The target here is a DinB-like domain-containing protein from Bacteroidota, possibly one domain of a longer chain. DinB-like domains are typically small helical bundles.

Target sequence: MEVTKAEIYQTEYKPYYDLYLQRVSSETNLLEALDQKEELINFFNTIPKNKLGFRYAPNKWTPKQILQHLIDTERIFMNRALRFARKDFTELPSYDENDYAEHCFSNHRTLEDLVEEFQALRISSIYLFKSFENEMLTNIGQASGGPFSVRVLPFILCGHQKHHIHIIKERYL

The starting binder, the first template, is a 75-residue minibinder.

Starting binder sequence: SLEDIVKGMKYMNIDLNGGYILTAATRVTKDGKLYYAFLAKDKKSGELYYAFIPEDQQPDEDDIIDNLKEFDDQE

This is the structural model for those sequences.
Amino acid sequence: MEVTKAEIYQTEYKPYYDLYLQRVSSETNLLEALDQKEELINFFNTIPKNKLGFRYAPNKWTPKQILQHLIDTERIFMNRALRFARKDFTELPSYDENDYAEHCFSNHRTLEDLVEEFQALRISSIYLFKSFENEMLTNIGQASGGPFSVRVLPFILCGHQKHHIHIIKERYL
Amino acid sequence: SLEDIVKGMKYMNIDLNGGYILTAATRVTKDGKLYYAFLAKDKKSGELYYAFIPEDQQPDEDDIIDNLKEFDDQE
């Protein structure tokens, strides 16, 4: 687990994910990338209650929908990590974030409920990665028509989390 | 969707002039219409920006630069 973000080759992911990876420092190691749940929890708890259902423009997500999206993305990415670490290289489908956000009921959930789900999920993700043999971390599978190494997924999630914190700060608050 | 953009995106290294390097591009279908998606790096800050332009506009390098904005994955 001593791999750092700087050690990830461009062949381990598609260029699009540089938009997220740019938000992760070069010296961050894999478990540090996953061990950032408090940053997200503390940030979401600072959002004024009347903003949790706010959309800054038509068809944009609310902060609750964004938190649900972070949870859903982590579940999808951890399924990719699990399969590829088990040498199950079945090509995995894409998912449509907008359809997931449209078909979730997150705006009627409390923030506390969503935060508890996120925390439980992130703890599970940390245990999953701790369970992997080091040799499995460099396995590369295909999802949504592109490569993912097992080890790149935590760094993308870290950058994705930081991206959404940034968007909420800039556009919702 | 963001996953659709991932499918076709390829690295490149094209100086756009005006302080940006085009680092990746693809074509994507959204609501039955074709678009170009571009990533460009600001040479000074190193930050990546994003442009999403209808294919039928036939964008040139100046059009790409004029459309660069901070990435928002809800777009």
């Amino acid at each position: 687990m001593e791999v750092t973000k700087a050690e990830i080759y461009q062949t381990e992911y598609k260029p699009y994910y540089d938009l997220y990876l740019q938000r992760v420092s070069s010296e961050t190691n894999l478990l540090e990338a996953l061990d950032q749940k408090e940053e997200l929890i503390n940030f979401f708890n600072t959002i004024p209650k009347n903003k949790l259902g706010f959309r800054y423009a038509p068809n944009k997500w609310t902060p609750k929908q964004i938190l649900q999206h972070l949870i859903d993305t982590e579940r999808i990415f951890m399924n990719r990590a699990l399969r590829f670490a088990r040498k199950d290289f079945t090509e995995l489908p894409s998912y449509d974030e907008n359809d997931y956000a449209e078909h979730c009921f997150s705006n009627h959930r409390t923030l506390e409920d969503l935060v508890e789900e996120f925390q439980a999920l992130r703890i599970s993700s940390i245990y999953l990665f701790k369970s992997f043999e080091n040799e499995m971390l460099t396995n590369i599978g295909q999802a949504s028509g592109g490569p993912f190494s097992v080890r790149v997924l935590p760094f993308i999630l870290c950058g994705h989390q930081k991206h959404h914190i940034h968007i909420i700060k800039e556009r919702y608050l | 969707s963001l996953e659709d953009i991932v499918k076709g995106m390829k690295y490149m290294n094209i100086d756009l002039n005006g302080g940006y390097i085009l680092t990746a591009a693809t074509r994507v279908t959204k609501d039955g219409k074709l678009y170009y998606a571009f990533l460009a790096k600001d040479k000074k800050s190193g930050e990546l920006y994003y442009a999403f332009i209808p294919e039928d506009q036939q964008p040139d390098e100046d059009d790409i630069i004029d459309n660069l904005k901070e990435f928002d994955d809800q777009e």

The site on the target combines helix residues (Tyr16, Asp18, Leu19, Gln22, Arg23), a histidine-rich stretch (His160, His163, His164, His166) ending near Arg171 and Tyr172, and loops carrying Lys14, Tyr56, Asn59, Lys60, Trp61 and Asp96. It therefore offers greasy and aromatic surface beside charges of both signs. All structures are models and every verdict on binding comes from a predicted interface score; nothing has been measured.

## Variant 1: positions 8 and 48

The mutations are Gly8Asn/Leu48Tyr. In the template, Gly8 has no steady contact, while Leu48 packs against the target's Asp18 and Gln22 and makes a backbone hydrogen bond to Gln22.

This variant ranks far worse by prediction, so the template stays. The model can't place it reliably, leaving no new contacts to read. Tyrosine is bulkier than leucine, which may be hard to fit here, but the two mutations aren't separated.

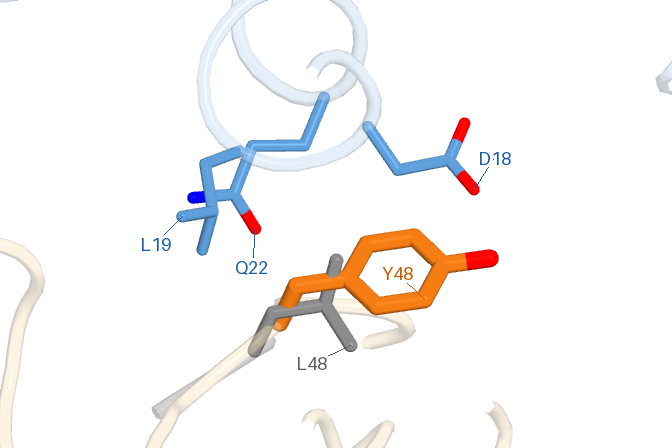
Close-up of Leu48Tyr, with the old side chain gray, the new one orange, and the target's Asp18, Leu19 and Gln22 blue. Throughout, dashed lines are the polar contacts of just the one model drawn; some don't hold up in repeat predictions, and the text doesn't count them.

## Variant 2: positions 7, 47, 73 and 75

Next come Lys7Glu/Glu47Lys/Asp73Pro/Glu75Gln. Lys7 and Glu47 only graze the target. Asp73 hydrogen-bonds to the target's Tyr20, His163 and His164, and Glu75 forms a salt bridge with its Lys60.

By the model, this variant is much less likely to bind, and the template is kept. Its pose is too uncertain to show replacement contacts. Proline's side chain can't hydrogen-bond and glutamine has no charge for Lys60, so lost polar contacts are a plausible cause.

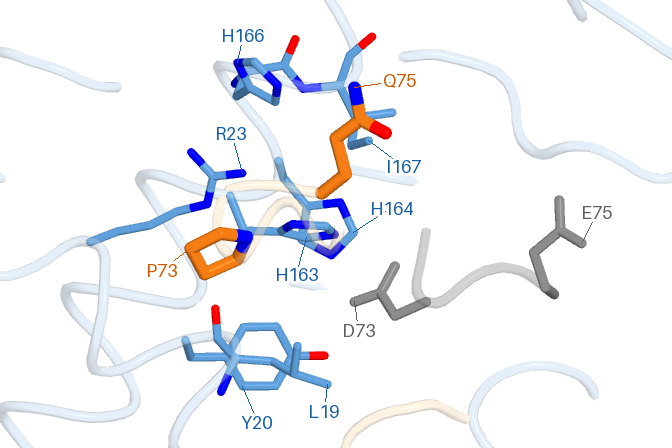
Close-up of Asp73Pro and Glu75Gln, the variant laid onto the earlier pose, near target residues including Tyr20, Arg23, His163 and His164.

## Variant 3: positions 71 and 72

The mutations are Phe71Leu/Asp72Glu. Phe71 packs against the target's Tyr16, Leu19, Tyr20 and His163. Asp72 hydrogen-bonds to Tyr56 and pairs with Arg171.

The variant is expected to be a far weaker binder; the template doesn't change. Again the modelled placement can't be trusted. Leucine loses the aromatic ring and glutamate is longer than aspartate, so either swap could hurt.

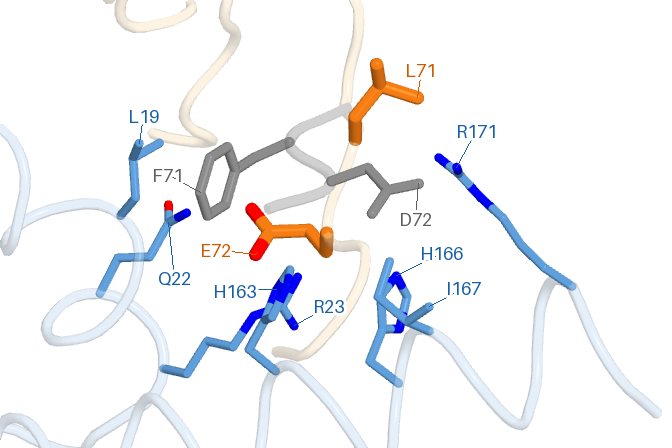
Close-up of Asp72Glu and Phe71Leu, the variant laid onto the earlier pose, near target residues including Leu19, His163 and Arg171.

## Variant 4: positions 3, 7, 10 and 74

Here the mutations are Glu3Asp/Lys7Asn/Lys10Trp/Gln74Val. Glu3 hydrogen-bonds to the target's Tyr17 and Ser144 and forms a salt bridge with Arg80. Lys7 and Lys10 make only marginal contact. Gln74's side chain hydrogen-bonds to the backbone of Trp61 and packs there.

Predicted rank drops a long way, and the template stands. No dependable pose emerges. Valine can't replace glutamine's side-chain hydrogen bond, which may contribute, though four changes are mixed together.

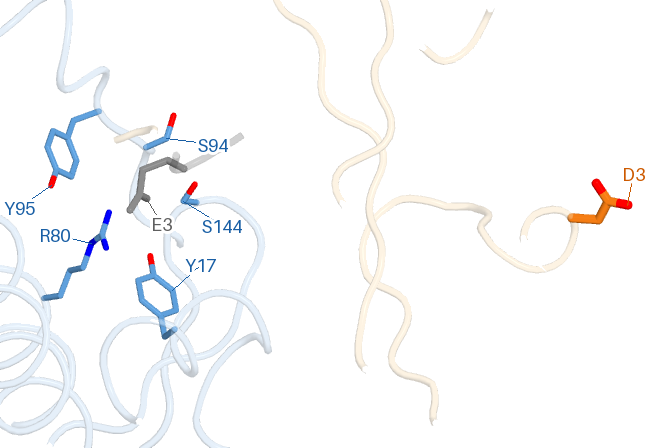
Close-up of Glu3Asp, the variant laid onto the earlier pose, with the target's Tyr17, Arg80, Ser94, Tyr95 and Ser144.

## Variant 5: positions 8, 11 and 75

The mutations are Gly8Asn/Tyr11Arg/Glu75Trp. Gly8 has no steady contact. Tyr11 packs against the target's Gln10 and Pro15 and hydrogen-bonds to Asp18; Glu75 pairs with Lys60.

This one ranks far better in the predictions and becomes the new template. Arg11 keeps the packing and gains a salt bridge with Asp18. Trp75 gives up the Lys60 pairing, packs on Glu97 and makes backbone hydrogen bonds to Tyr20, His160 and His164. Asn8 still has no steady contact. Arginine's positive charge suits Asp18, a likely part of the gain, but the three mutations arrive together.

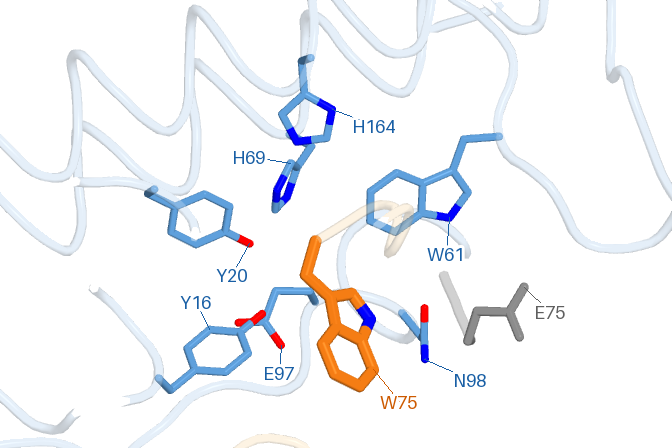
Close-up of Glu75Trp, the old binder laid onto the new pose, near target residues including Tyr16, Trp61, Glu97 and His164.

## Variant 6: positions 9, 10, 48 and 73

Now Met9Phe/Lys10Leu/Leu48Met/Asp73Glu. Met9 packs on the target's Pro15 and Tyr16, with a backbone hydrogen bond to Lys14. Lys10 brushes Pro15, Leu48 sits on Asp18 and Gln22, and Asp73 now makes a backbone hydrogen bond to His163.

The model makes this variant much less likely to bind, so the template remains. Yet all four positions keep their contacts, and Arg11 even adds hydrogen bonds to the backbone of Gln10 and Tyr13. The contacts don't explain the drop.

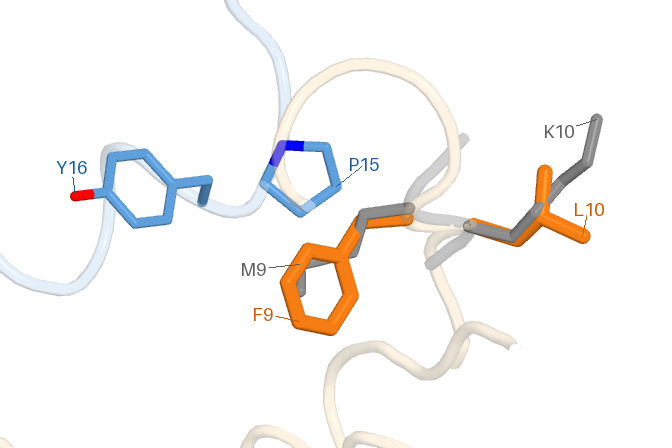
Close-up of Met9Phe and Lys10Leu beside the target's Pro15 and Tyr16.

## Variant 7: positions 3, 48 and 74

The mutations are Glu3Leu/Leu48Tyr/Gln74Thr. Glu3 hydrogen-bonds to the target's Ser94, Leu48 is as before, and Gln74's side chain hydrogen-bonds to the backbone of Asn59 and Trp61.

It is expected to be a far weaker binder, and the template is unchanged. The pose shifts: Leu3 loses steady contact, Thr74 keeps only packing on Trp61, and Tyr48 reaches Leu19 as well as Asp18 and Gln22. New salt bridges, such as Glu47 with the target's Arg23, don't rescue the prediction. Lost polar contacts at positions 3 and 74 may outweigh them.

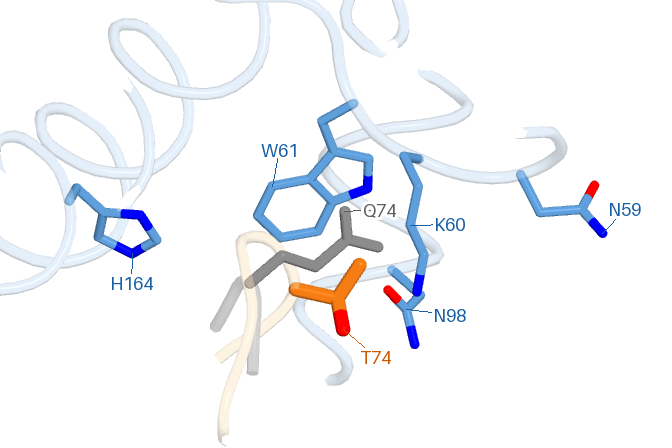
Close-up of Gln74Thr near the target's Asn59, Lys60, Trp61, Asn98 and His164.

## Variant 8: positions 3, 6, 71 and 74

This set is Glu3Phe/Val6Met/Phe71Tyr/Gln74Met. Val6 packs on the target's Lys14, Tyr16 and Tyr17; Phe71 covers Tyr16, Leu19, Tyr20 and His163. Glu3 and Gln74 hold the polar contacts just described.

Predicted ranking is far worse, and the template carries on. The modelled pose is unreliable. Phenylalanine and methionine can't make the side-chain hydrogen bonds of Glu3 and Gln74, a possible reason among several.

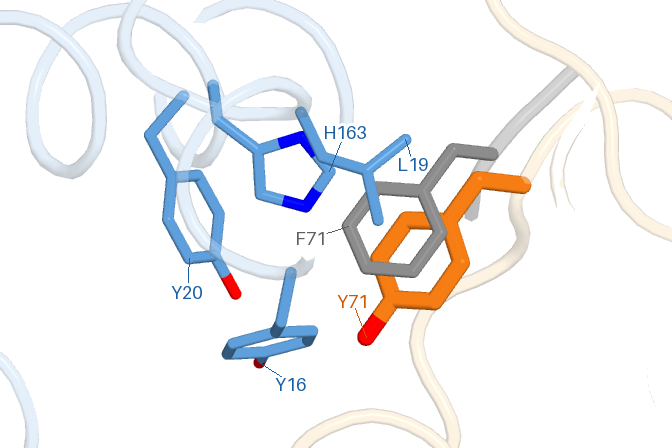
Close-up of Phe71Tyr with the target's Tyr16, Leu19, Tyr20 and His163.

## Variant 9: positions 2, 48, 70 and 74

The mutations are Leu2Met/Leu48Phe/Glu70Gly/Gln74Phe. Leu2 packs on the target's Tyr16, and Glu70 hydrogen-bonds to and packs on His166. Leu48 and Gln74 are as in the template above.

Much less likely to bind, says the model; the template holds. Met2 keeps Tyr16 and adds Glu97, and Phe48 retains its predecessor's contacts, but Gly70 and Phe74 have no steady ones. Losing two polar side chains probably costs more than Met2 adds.

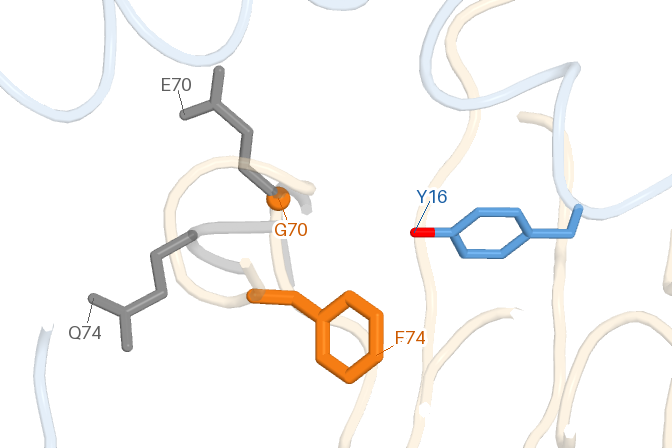
Close-up of Gln74Phe and Glu70Gly, the old binder laid onto the new pose, with the target's Tyr16.

## Variant 10: positions 6 and 71

Here we have Val6Ile/Phe71Met. Both old residues are hydrophobic: Val6 lies on the target's Lys14, Tyr16 and Tyr17, Phe71 on Tyr16, Leu19, Tyr20 and His163.

The variant ranks far worse by prediction and isn't carried forward. Ile6 keeps both tyrosines but loses Lys14, whereas Met71 keeps only Leu19. Met9 also loses its packing, and Asp72 trades Arg171 for Lys60. The missing aromatic ring at 71 is a reasonable suspect, not an isolated one.

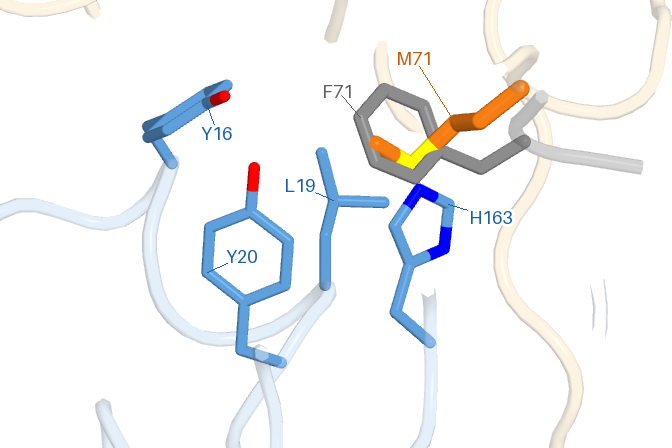
Close-up of Phe71Met with the target's Tyr16, Leu19, Tyr20 and His163.

## Variant 11: positions 7 and 46

The mutations are Lys7Pro/Gly46Lys. Lys7 makes a backbone hydrogen bond to the target's Lys14 and packs on Gly145; Gly46 has no steady contact.

This is expected to be a weaker binder, by a plain but not large margin, so the template stays. Pro7 merely skims Lys14 and Lys46 skims Gln22. Glu3 also loses Ser94. The lost contacts may explain the result, though the mutations aren't tested apart.

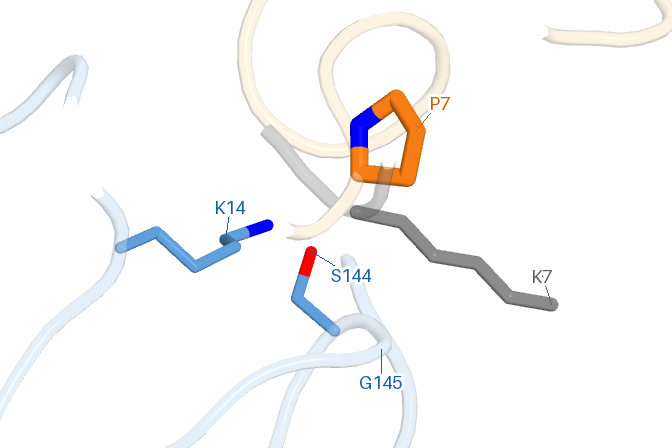
Close-up of Lys7Pro near the target's Lys14, Ser144 and Gly145.

## Variant 12: positions 2, 7, 46 and 48

Lys7Pro and Gly46Lys return with two partners: Leu2Glu/Lys7Pro/Gly46Lys/Leu48Tyr. Leu2 packs on the target's Tyr16, and Leu48 on Asp18 and Gln22.

Now the variant ranks better by prediction and becomes the template. The pose shifts. Tyr48 packs on Asp18, Leu19 and Gln22, Lys46 takes up a backbone hydrogen bond to Gln22, and Glu47 pairs with Arg23. Pro7 still skims Lys14, and Glu2 has no steady contact. Since the position 7 and 46 pair alone ranks worse, the gain seems to depend on Leu2Glu, Leu48Tyr or both.

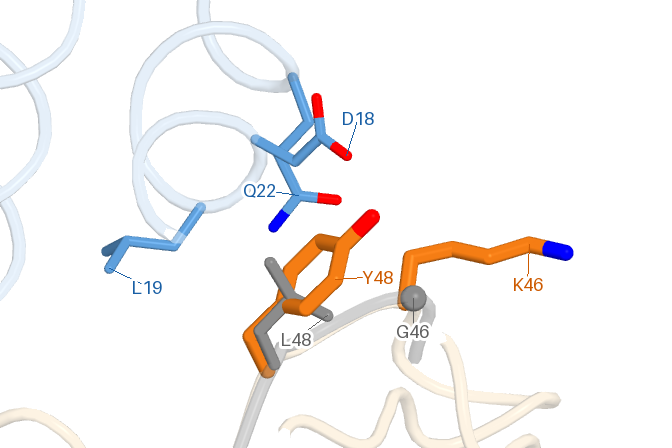
Close-up of Leu48Tyr and Gly46Lys, the old binder laid onto the new pose, with the target's Asp18, Leu19 and Gln22.

## Variant 13: positions 11, 71 and 73

The mutations are Arg11Met/Phe71Leu/Asp73Leu. Arg11 pairs with the target's Asp18, and Phe71 packs on Tyr16 and Leu19. In this pose Asp73 hydrogen-bonds to Tyr56, Tyr172 and the backbone of Trp61.

The model rates it much less likely to bind; the template is retained. No firm pose is available. Methionine can't pair with Asp18, nor can leucine hydrogen-bond as Asp73 does, which probably matters.

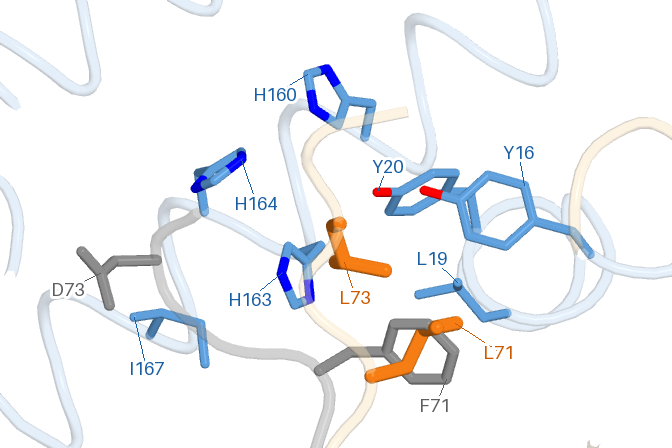
Close-up of Asp73Leu and Phe71Leu, the variant laid onto the earlier pose, near target residues including Tyr16, Leu19 and His163.

## Variant 14: positions 8 and 70

Asn8Ala/Glu70Gln is next. Asn8 now packs on the target's Lys14 and Gly146, and Glu70 forms a salt bridge with Arg171.

A far weaker binder is expected, and the template remains in place. Ala8 has no steady contact, and Gln70 only skims Leu19, Gln22 and Arg23. The Glu47 pairing with Arg23 disappears too. Neutral glutamine can't keep a salt bridge, a likely share of the loss.

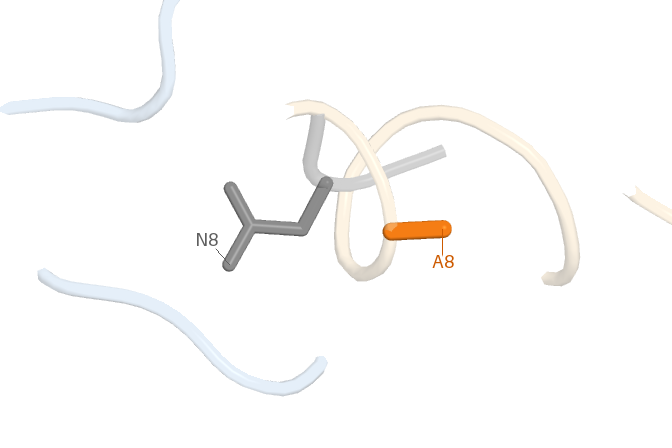
Close-up of Asn8Ala, the old binder laid onto the new pose, with no target residue close enough to be drawn.

## Variant 15: positions 11 and 74

The mutations are Arg11Glu/Gln74Lys. Arg11 pairs with the target's Asp18; Gln74's side chain hydrogen-bonds to the backbone of Asn59 and packs on Trp61.

Its predicted rank is far worse, leaving the template as it was. The pose isn't reliable enough to read. Glutamate would put a negative charge where Arg11 met Asp18, so repulsion is a sensible inference.

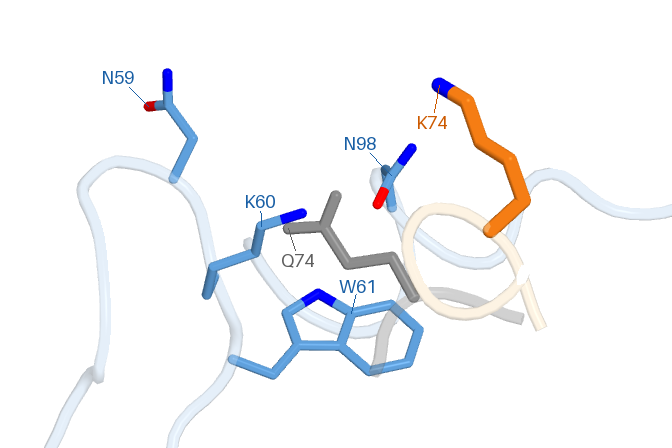
Close-up of Gln74Lys near the target's Asn59, Lys60, Trp61 and Asn98.

## Variant 16: positions 11, 71, 73 and 75

This variant carries Arg11His/Phe71Leu/Asp73Asn/Trp75Phe. The first three old residues have the contacts given under variant 13. Trp75 packs on the target's Tyr16 and makes backbone hydrogen bonds to His69, His160 and His164.

By the model, binding is much less likely, and the template is kept. Once more, the pose is unsettled. Asparagine lacks aspartate's charge and phenylalanine is smaller than tryptophan, but no single change can be blamed.

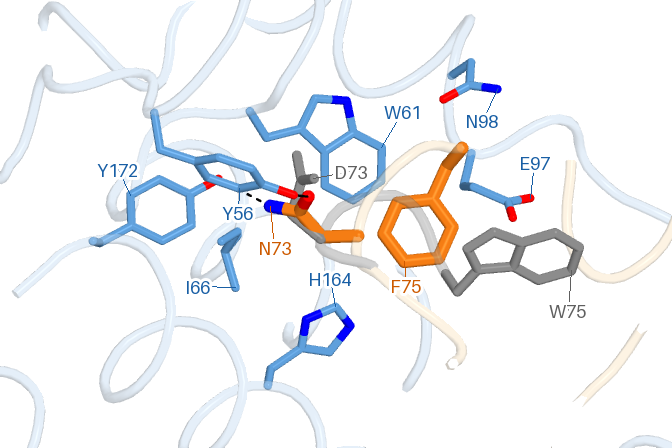
Close-up of Asp73Asn and Trp75Phe near target residues including Tyr56, Trp61, Ile66 and Tyr172.

## Variant 17: positions 6 and 14

The mutations are Val6Ile/Ile14Leu. Val6 packs on the target's Tyr16 and makes a backbone hydrogen bond to Lys14. Ile14 has no steady target contact.

This variant ranks better in the predictions and replaces the template. Ile6 keeps both contacts and Leu14 still has none, so the contact pattern doesn't explain the gain. Isoleucine's slightly larger greasy surface may help against Tyr16.

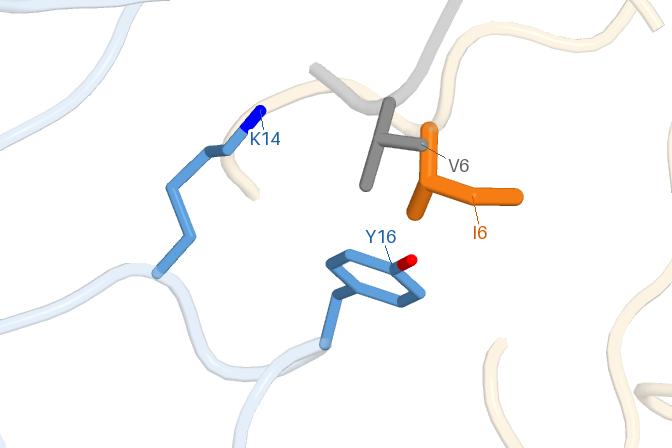
Close-up of Val6Ile with the target's Lys14 and Tyr16.

## What this target wants from a binder

Variant 17 is the best design overall, predicted to be far better than the starting binder.

Final binder sequence: SEEDIIPNMKRMNLDLNGGYILTAATRVTKDGKLYYAFLAKDKKSKEYYYAFIPEDQQPDEDDIIDNLKEFDDQW

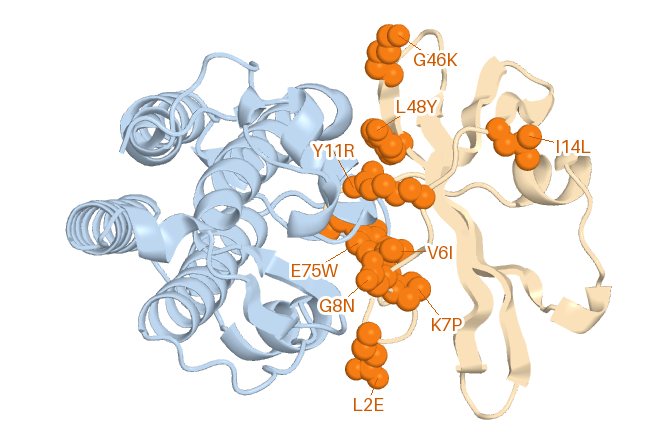
The whole final complex, target pale blue and binder pale orange, with side chains that differ from the start as orange spheres.

The predictions favor a binder tail that mixes one aromatic anchor with well-placed polar groups. Phe71 sits on the target's Tyr16 and Leu19; leucine, methionine and tyrosine there all appear in far worse variants, though never alone. Asp73 and Gln74 serve the loop around Tyr56, Asn59 and Trp61, and every replacement tried at either position comes with a large predicted loss, again always in company. Keep acids at 70 and 72, facing Arg171 and Lys60. Tryptophan at 75 arrives with a large gain, while its later swap to phenylalanine sits in a poor bundle.

At position 11, a positive charge suits the target's Asp18; methionine, glutamate and histidine all fall in far worse sets. Position 6 wants a modest hydrophobic residue against Tyr16, but isoleucine appears in both a poor and a good variant, so its partners matter. Tyrosine at 48 is similarly context-dependent: it features in two far worse variants before the better one, where Lys46 and Glu47 also engage Gln22 and Arg23.

Avoid giving up charged or hydrogen-bonding side chains in the tail for greasy ones, and avoid acid beside Asp18. Glu2 deserves caution too: its backbone hydrogen-bonds to the target's Asp96, but its like charge sits close by. Because mutations came in groups, single-mutation tests would be the natural way to firm up these lessons.